# Substitutions in a nanobody against thioredoxin domain-containing protein 17

The target is thioredoxin domain-containing protein 17 from Oppiidae.

Target sequence: MKEIIVNNDFQTLLQTIEDISKDKSKSILVLLTGSKDPNGQSWCPDCVRAEPVIHDVLSDKSDDTVLVTTYIDRDPWKKADNSFRTHSQLRAKCVPTLINWQTSNRLEEGQLLDKQLLEMLLEE

Starting nanobody, numbered sequentially along the chain: QVQLAESGGGLVQPGGSLRLSCSASGGTFPPGIMGWYRQAPGKQRELVASIEILRSELTNYADSVKGRFTISRDNVEKRVYLEMNNLKPEDTAVYYCNARRKDVEYWGQGTQVTVSS

The two are predicted to dock like this:
């Protein structure tokens, strides 16, 4: 699997997805996850627990599977008008959230600890 | 094999509230849709509410319960809930948890809800 990182940048996320979408052979997964401080510590405990499970399931996928990992800063996230929350396709309610971009299917929070649900998300 | 366990049924007065819970365990694949059906004596089993597990905004309700009942899922545990408010005598039935994926369907044993008039 190929991973692309976007750091709390809504417009860059949308541009990144658009660019990958030009290649119809790619599967696009969007991970919305809590950002890390300079010491590498995330503000989001659920995101910390989910990270190794997500990467374990995705590690054996081909490079036709693209994971766009989007770090979200805590303070802007608290606002109801945050663009990650209000965008019609992202519609983020919580972090972590993993979206299959082509199907609009998603897993949220504790669902991301379930490897069988992760495999189901990939199947469409 | 997916196994379903319901809880939260009981006796309640009209206008009261109950919360049903359904847990899914076992099996080689998770369900894609979970929901609640009910069957009153002498009637056919009818859909009450359903939710898509991978798209939880996709919910479906029987007309008779819209605005009173809410289906939801627990993101931490593998549970689906039915919040039943403003209960009426006609809501009296056995409530069954249902889980589906593709052409496979599972049913719980049912939990009795009785709304005394």
């Amino acid at each position: 699997m190929k991973e692309i990182i976007v750091n709390n940048d809504f417009q860059t996320l949308l541009q990144t997805i658009e660019d990958i979408s030009k290649d119809k052979s790619k599967s696009i997964l969007v991970l919305l996850t809590g950002s890390k401080d300079p010491n590498g510590q995330s503000w989001c405990p659920d995101c910390v627990r989910a990270e190794p499970v997500i990467h374990d399931v995705l590690s054996d996928k081909s490079d036709d599977t693209v994971l766009v990992t989007t770090y979200i800063d805590r303070d802007p996230w608290k606002k109801a008008d945050n663009s990650f929350r209000t965008h019609s396709q992202l519609r983020a309610k919580c972090v972590p959230t993993l979206i299959n971009w082509q199907t609009s299917n998603r897993l949220e929070e504790g669902q991301l600890l379930d490897k069988q649900l992760l495999e189901m998300l990939l199947e469409e | 094999q997916v196994q379903l366990a319901e809880s939260g049924g009981g006796l309640v007065q009209p206008g009261g509230s109950l919360r049903l819970s359904c847990s899914a365990s076992g099996g080689t694949f998770p369900p894609g849709i979970m929901g609640w059906y009910r069957q009153a004596p002498g009637k056919q089993r009818e859909l009450v509410a359903s939710i898509e597990i991978l798209r939880s905004e996709l919910t479906n309700y029987a007309d008779s319960v819209k605005g009173r009942f809410t289906i939801s899922r627990d993101n931490v545990e593998k549970r689906v809930y039915l919040e039943m408010n403003n209960l009426k005598p006609e809501d009296t039935a056995v409530y069954y948890c249902n889980a589906r994926r593709k052409d496979v369907e599972y049913w719980g044993q049912g939990t009795q809800v009785t709304v005394s008039s």

All structures and binding effects here are computed rather than measured, so they may be mistaken.

## 1. Thr28→Asn/Arg55→Tyr/Arg101→Leu

The starting nanobody is the template, the design each mutant is built on and compared with. Its Thr28 (CDR1) grazes target Gln116, and Arg55 (CDR2) rests against target Ser104 and Asn105, near the like-charged target Arg91. Arg101 (CDR3) contacts target Met120 and forms a salt bridge with target Glu123.

Predicted binding is much weaker, and no reliable pose emerges. Losing the salt bridge may outweigh any relief of charge repulsion, although the three substitutions cannot be separated.

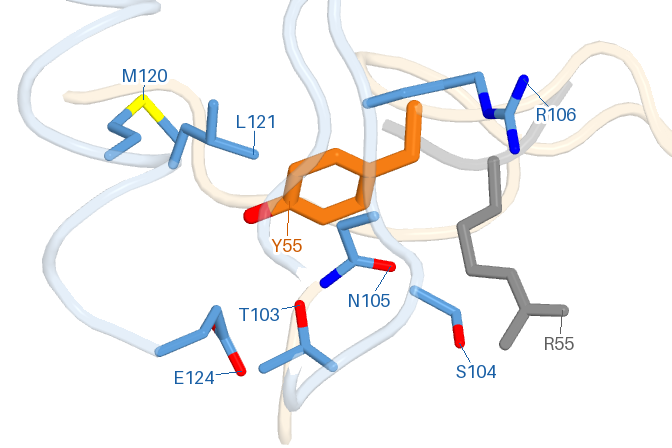
Arg55→Tyr, with the old side chain in gray, the new one in orange, and target residues including Ser104 and Asn105 in blue. These views use one predicted model apiece and draw its polar contacts as dashes; the text counts only contacts that most of the models share.

## 2. Pro31→Ala

Pro31 in CDR1 makes only glancing contact with target Met120. Alanine is predicted to be tolerated, with no real gain, so the template keeps proline.

Ala31 brushes the same methionine, while its neighbor Pro30 loses contact with target Leu117. The proline ring at position 31 appears dispensable.

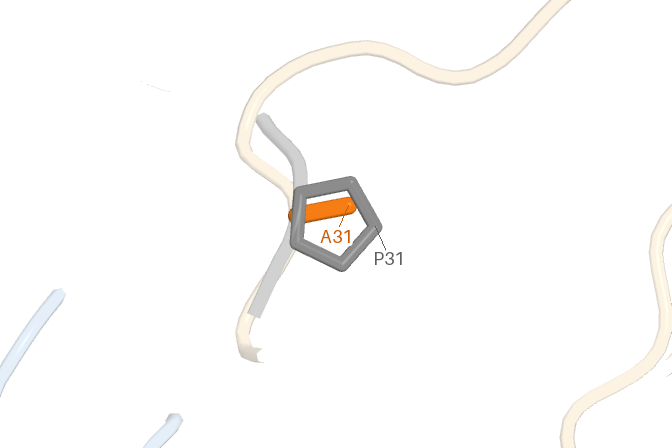
Pro31→Ala, with no target residue near enough to be drawn.

## 3. Ile53→Val

Ile53 in CDR2 lightly touches target Arg106, Gln111 and Leu117. The valine mutant ranks lower than the template and cannot be placed with confidence.

Valine keeps the branching but is one carbon shorter, so even these light contacts may depend on isoleucine's reach.

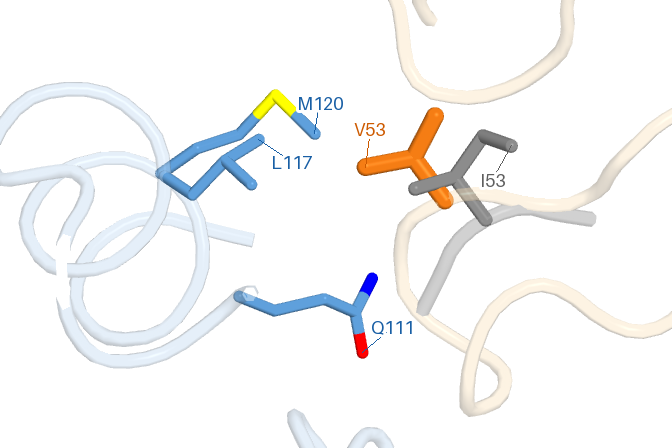
Ile53→Val beside target Gln111, Leu117 and Met120.

## 4. Phe29→Ile/Arg55→Phe/Arg101→Glu

Phe29 in CDR1 skims target Gln116. Arg55 lies against target Ser104 and Asn105, and Arg101 meets target Met120 and Glu123.

The combination is computed to be highly unfavorable, with no dependable pose. Glutamate at 101 would face the target's Glu123 and turn attraction into repulsion. That is a plausible cause, though the other substitutions may contribute.

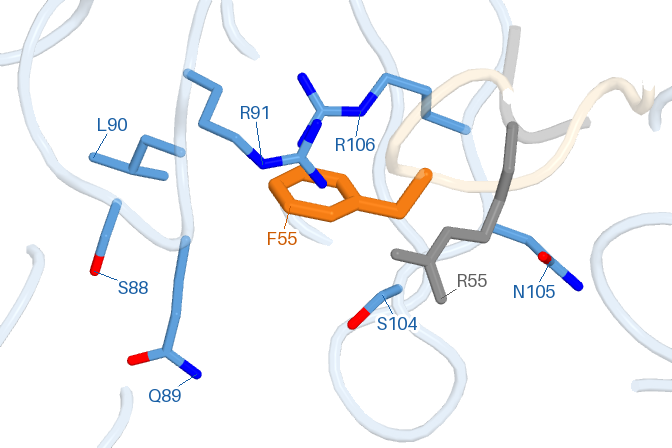
Arg55→Phe overlaid on the template's pose, near target Arg91, Ser104 and Asn105.

## 5. Leu54→Trp

Leu54 in CDR2 nestles among target Asn105, Leu107 and Met120, and its backbone hydrogen-bonds to that of target Arg106. Tryptophan comes out far behind in the prediction.

The complex has no well-defined arrangement. The indole ring is probably too large for this space, and accommodating it could pull the paired backbones apart.

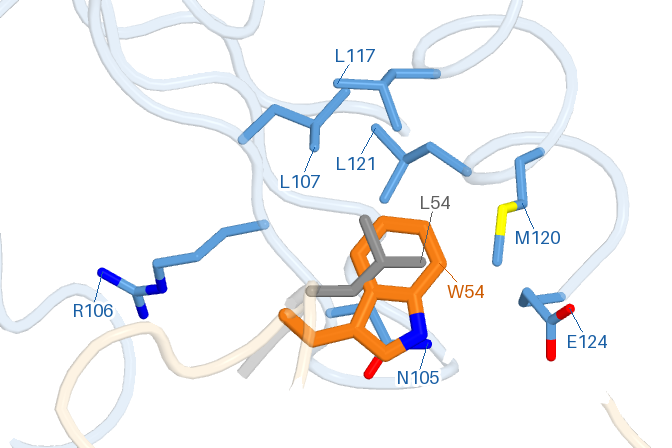
Leu54→Trp among target Asn105, Arg106, Leu107 and Met120.

## 6. Ile53→Tyr

Here an aromatic ring replaces the isoleucine that grazes target Arg106, Gln111 and Leu117. The substitution is predicted to be severely damaging, and the pose is uncertain.

Since the smaller valine also falls behind, though by less, this position seems to need a close match to isoleucine's size and shape.

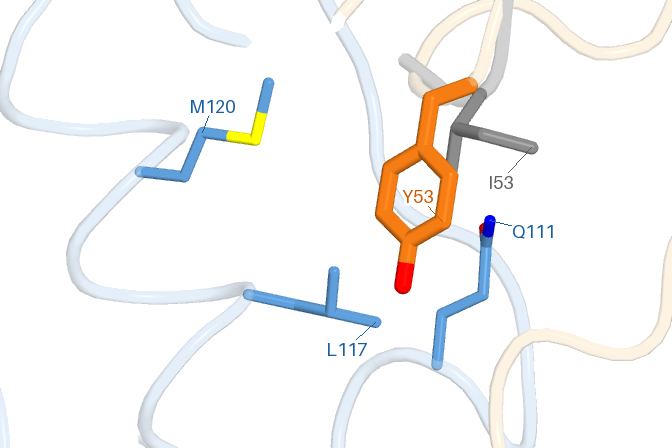
Ile53→Tyr with target Gln111, Leu117 and Met120.

## 7. Arg100→Val/Val104→Asp

Neither of these nanobody CDR3 residues has a consistent contact with the target. The mutant ranks far lower and yields no trustworthy pose.

The contacts do not explain this. An indirect effect on the loop that carries Arg101 is possible, as is an effect of the more negative charge.

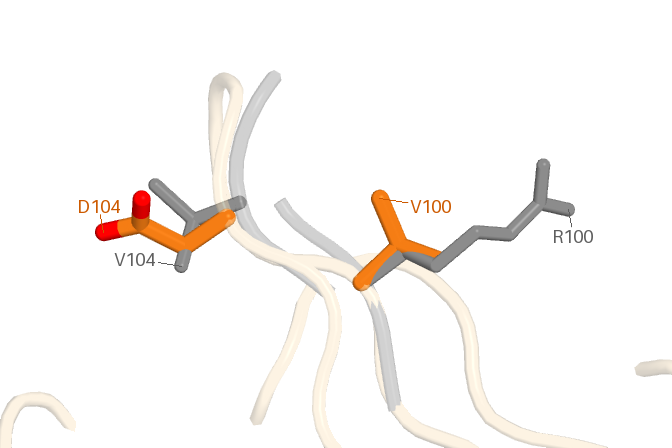
Arg100→Val/Val104→Asp overlaid on the template's pose, with no target residue within drawing range.

## 8. Pro30→Val/Lys102→Arg

Pro30 in CDR1 sits against Gln116, Leu117 and Met120 on a target helix, while Lys102 in CDR3 has no lasting contact. Predicted binding is stronger, and this mutant becomes the template.

Val30 keeps the same partners, and Arg102 just reaches target Glu123. Framework Arg73 no longer lies closely against target Gln111. Valine may free the backbone while preserving a nonpolar contact, or arginine may add attraction to the acidic end of the helix, but neither is tested alone.

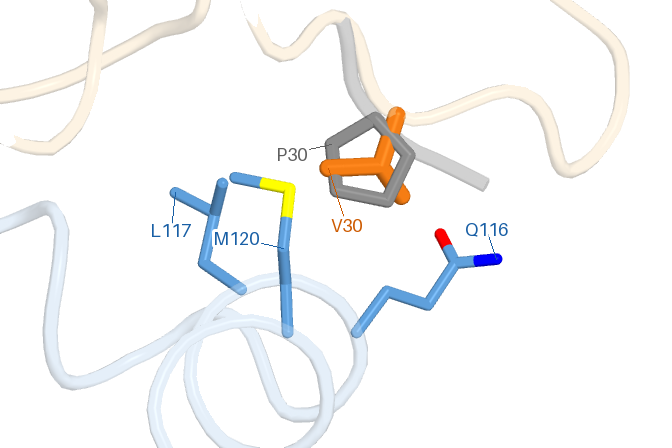
Pro30→Val next to target Gln116, Leu117 and Met120.

## 9. Pro31→Leu

In the new template, Pro31 still only brushes target Met120. Leucine is computed to be strongly unfavorable and leaves the pose unresolved.

Alanine is tolerated here in the earlier template, so added bulk is a likelier cause than loss of the ring. Leucine may crowd the nanobody's own loops.

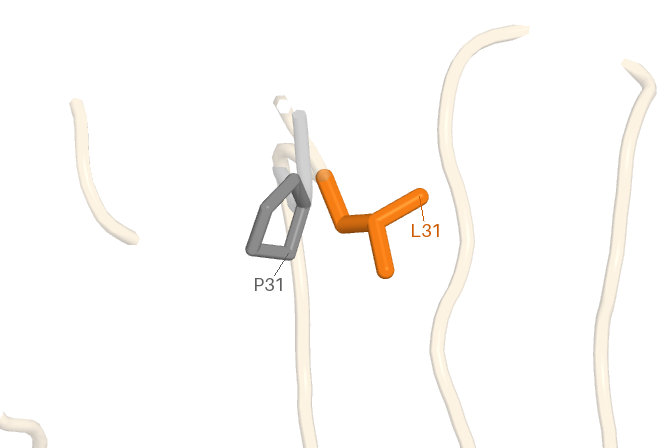
Pro31→Leu, with no target residue close enough to appear.

## 10. Arg55→Leu/Glu57→Ala/Arg101→Gly

Arg55 contacts target Ser104 and Asn105, and Glu57, also in CDR2, forms a salt bridge with target Arg91. Arg101 engages target Met120 and Glu123.

This mutant falls far behind the template in the prediction, without a convincing pose. Glycine can supply neither the charge nor the nonpolar stalk of Arg101, and alanine cannot form the salt bridge at 57, so several losses may add up.

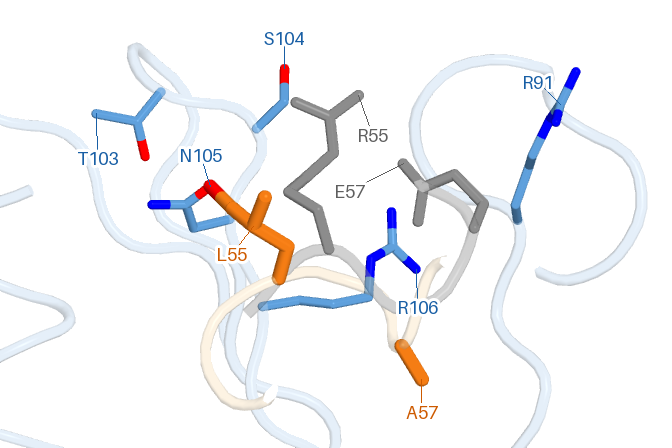
Arg55→Leu/Glu57→Ala near target Arg91, Ser104 and Asn105.

## 11. Leu54→Gln/Arg55→Leu/Glu57→Thr

In this template, Leu54 touches target Asn105, Leu107, Met120 and Glu124 and keeps its backbone bond to target Arg106. Arg55 lies along target Ser104 and Asn105, and Glu57 pairs with target Arg91.

Predicted binding is far weaker, with no reliable placement. A polar amide probably suits the largely nonpolar site of Leu54 poorly, though the other two substitutions could share responsibility.

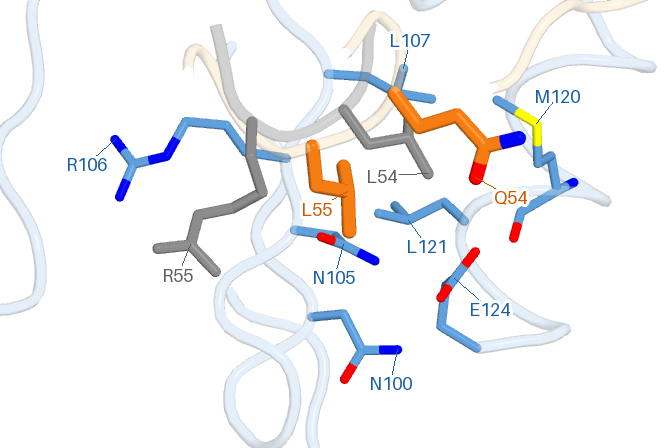
Leu54→Gln/Arg55→Leu overlaid on the template's pose, with target Asn105, Leu107, Met120 and Glu124.

## 12. Thr28→Ser/Arg55→Leu/Arg102→Leu

Thr28 now makes a backbone hydrogen bond to target Gln116. Arg55 rests on target Ser104 and Asn105, and Arg102 grazes target Glu123.

Together the substitutions are predicted to be very damaging, and no clear pose results. Serine could in principle keep a backbone bond, which points toward the two lost arginines. Every mutant so far that replaces Arg55 ranks far lower, but each carries other substitutions too.

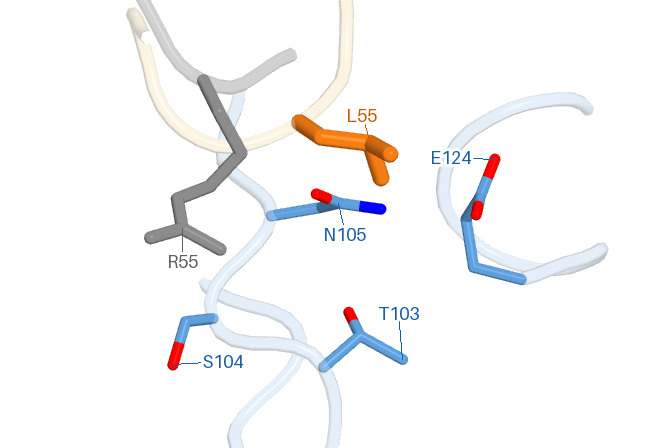
Arg55→Leu overlaid on the template's pose, beside target Ser104, Asn105 and Glu124.

## 13. Ser56→Gly

Ser56 in CDR2 makes no persistent contact with the target. Glycine is predicted to be advantageous and is carried into the template.

Gly56 forms a backbone-to-backbone hydrogen bond with target Arg106, and nearby contacts shift. Ile53 gains a backbone hydrogen bond to target Gln111 and settles against target Leu117, while Leu54 trades target Leu107 for Leu121. In CDR1, Thr28 loses its bond to target Gln116, and Val30 leaves target Leu117.

Glycine adopts backbone angles that are costly for other residues, which probably lets CDR2 fit more closely along the target strand.

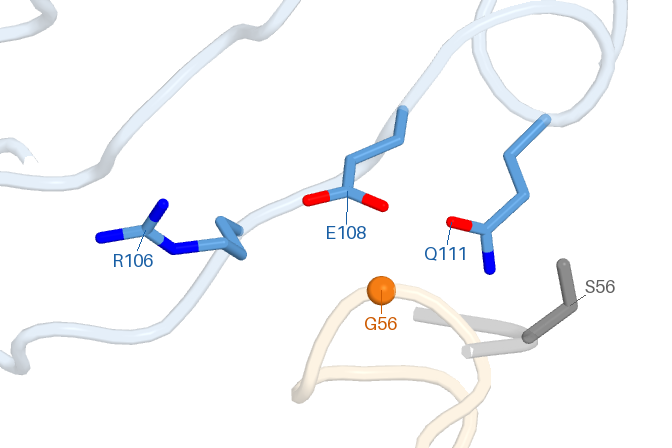
Ser56→Gly, with the previous template overlaid on the new pose, near target Arg106, Glu108 and Gln111.

## 14. Ile53→Pro/Arg101→Tyr

Ile53 has its backbone bond to target Gln111 and its contact with target Leu117. Arg101 now lies across target Met120 and Glu124, forming salt bridges with target Glu123 and Glu124.

The pair ranks far lower than the template and has no credible pose. Proline lacks a backbone NH and could distort CDR2, while tyrosine cannot form salt bridges. Either might account for the drop.

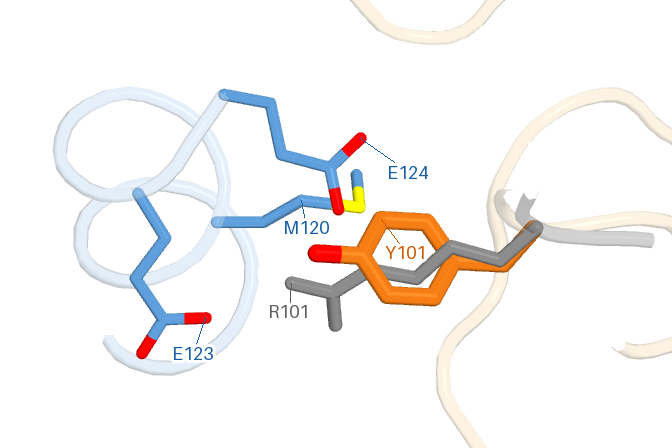
Arg101→Tyr overlaid on the template's pose, with target Met120, Glu123 and Glu124.

## 15. Thr28→Leu/Gly32→Ser/Glu57→Asp

In CDR1, Thr28 skims target Gln116 and Gly32 skims target Met120. Glu57 now rests against target Gln111. The mutant comes out ahead in the prediction, and all three substitutions are kept.

Leu28 remains peripheral, Ser32 makes fuller contact with target Met120, and Asp57 stays against target Gln111 while adding a hydrogen bond to it. The shorter acid may be better placed for that bond, and serine may fill a small gap, but their contributions are not isolated.

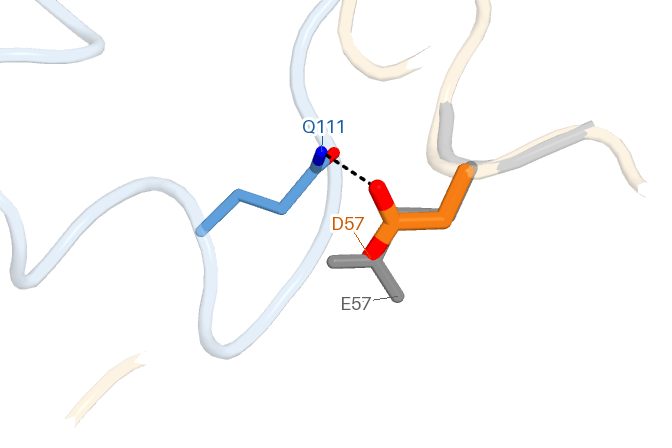
Glu57→Asp beside target Gln111.

## What the predictions favor for this target

The best design carries Thr28→Leu/Pro30→Val/Gly32→Ser/Ser56→Gly/Glu57→Asp/Lys102→Arg. It ranks far higher than the starting nanobody, and its interface is modelled with confidence.

Final sequence: QVQLAESGGGLVQPGGSLRLSCSASGGLFVPSIMGWYRQAPGKQRELVASIEILRGDLTNYADSVKGRFTISRDNVEKRVYLEMNNLKPEDTAVYYCNARRRDVEYWGQGTQVTVSS

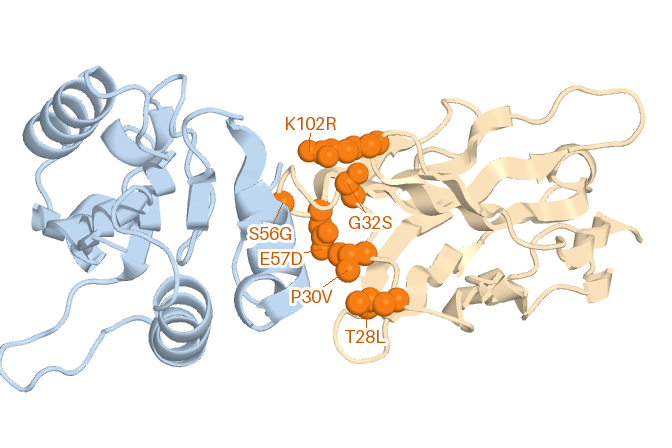
The final complex, with the target in pale blue, the nanobody in pale orange, and side chains that differ from the start as orange spheres.

The predictions favor a CDR2 that pairs its backbone with target Arg106 and sets medium-sized aliphatic side chains against target Leu117, Met120 and Leu121. That means isoleucine at 53, leucine at 54 and glycine at 56, each supported by single substitutions.

Around that center, the evidence comes from combined substitutions and modelled contacts. Compact Val30 and Ser32 cover target Met120, and Asp57 hydrogen-bonds to target Gln111. Positive side chains meet the target's acids: Arg101 pairs with target Glu123 and Glu124, Arg102 with target Glu124, and the untested framework Lys78 with target Asp114.

The predictions argue against extra bulk at nanobody positions 31, 53 and 54, and against shortening Ile53. They also favor keeping Arg55, Arg100, Arg101 and Val104, although these are only ever replaced alongside other residues.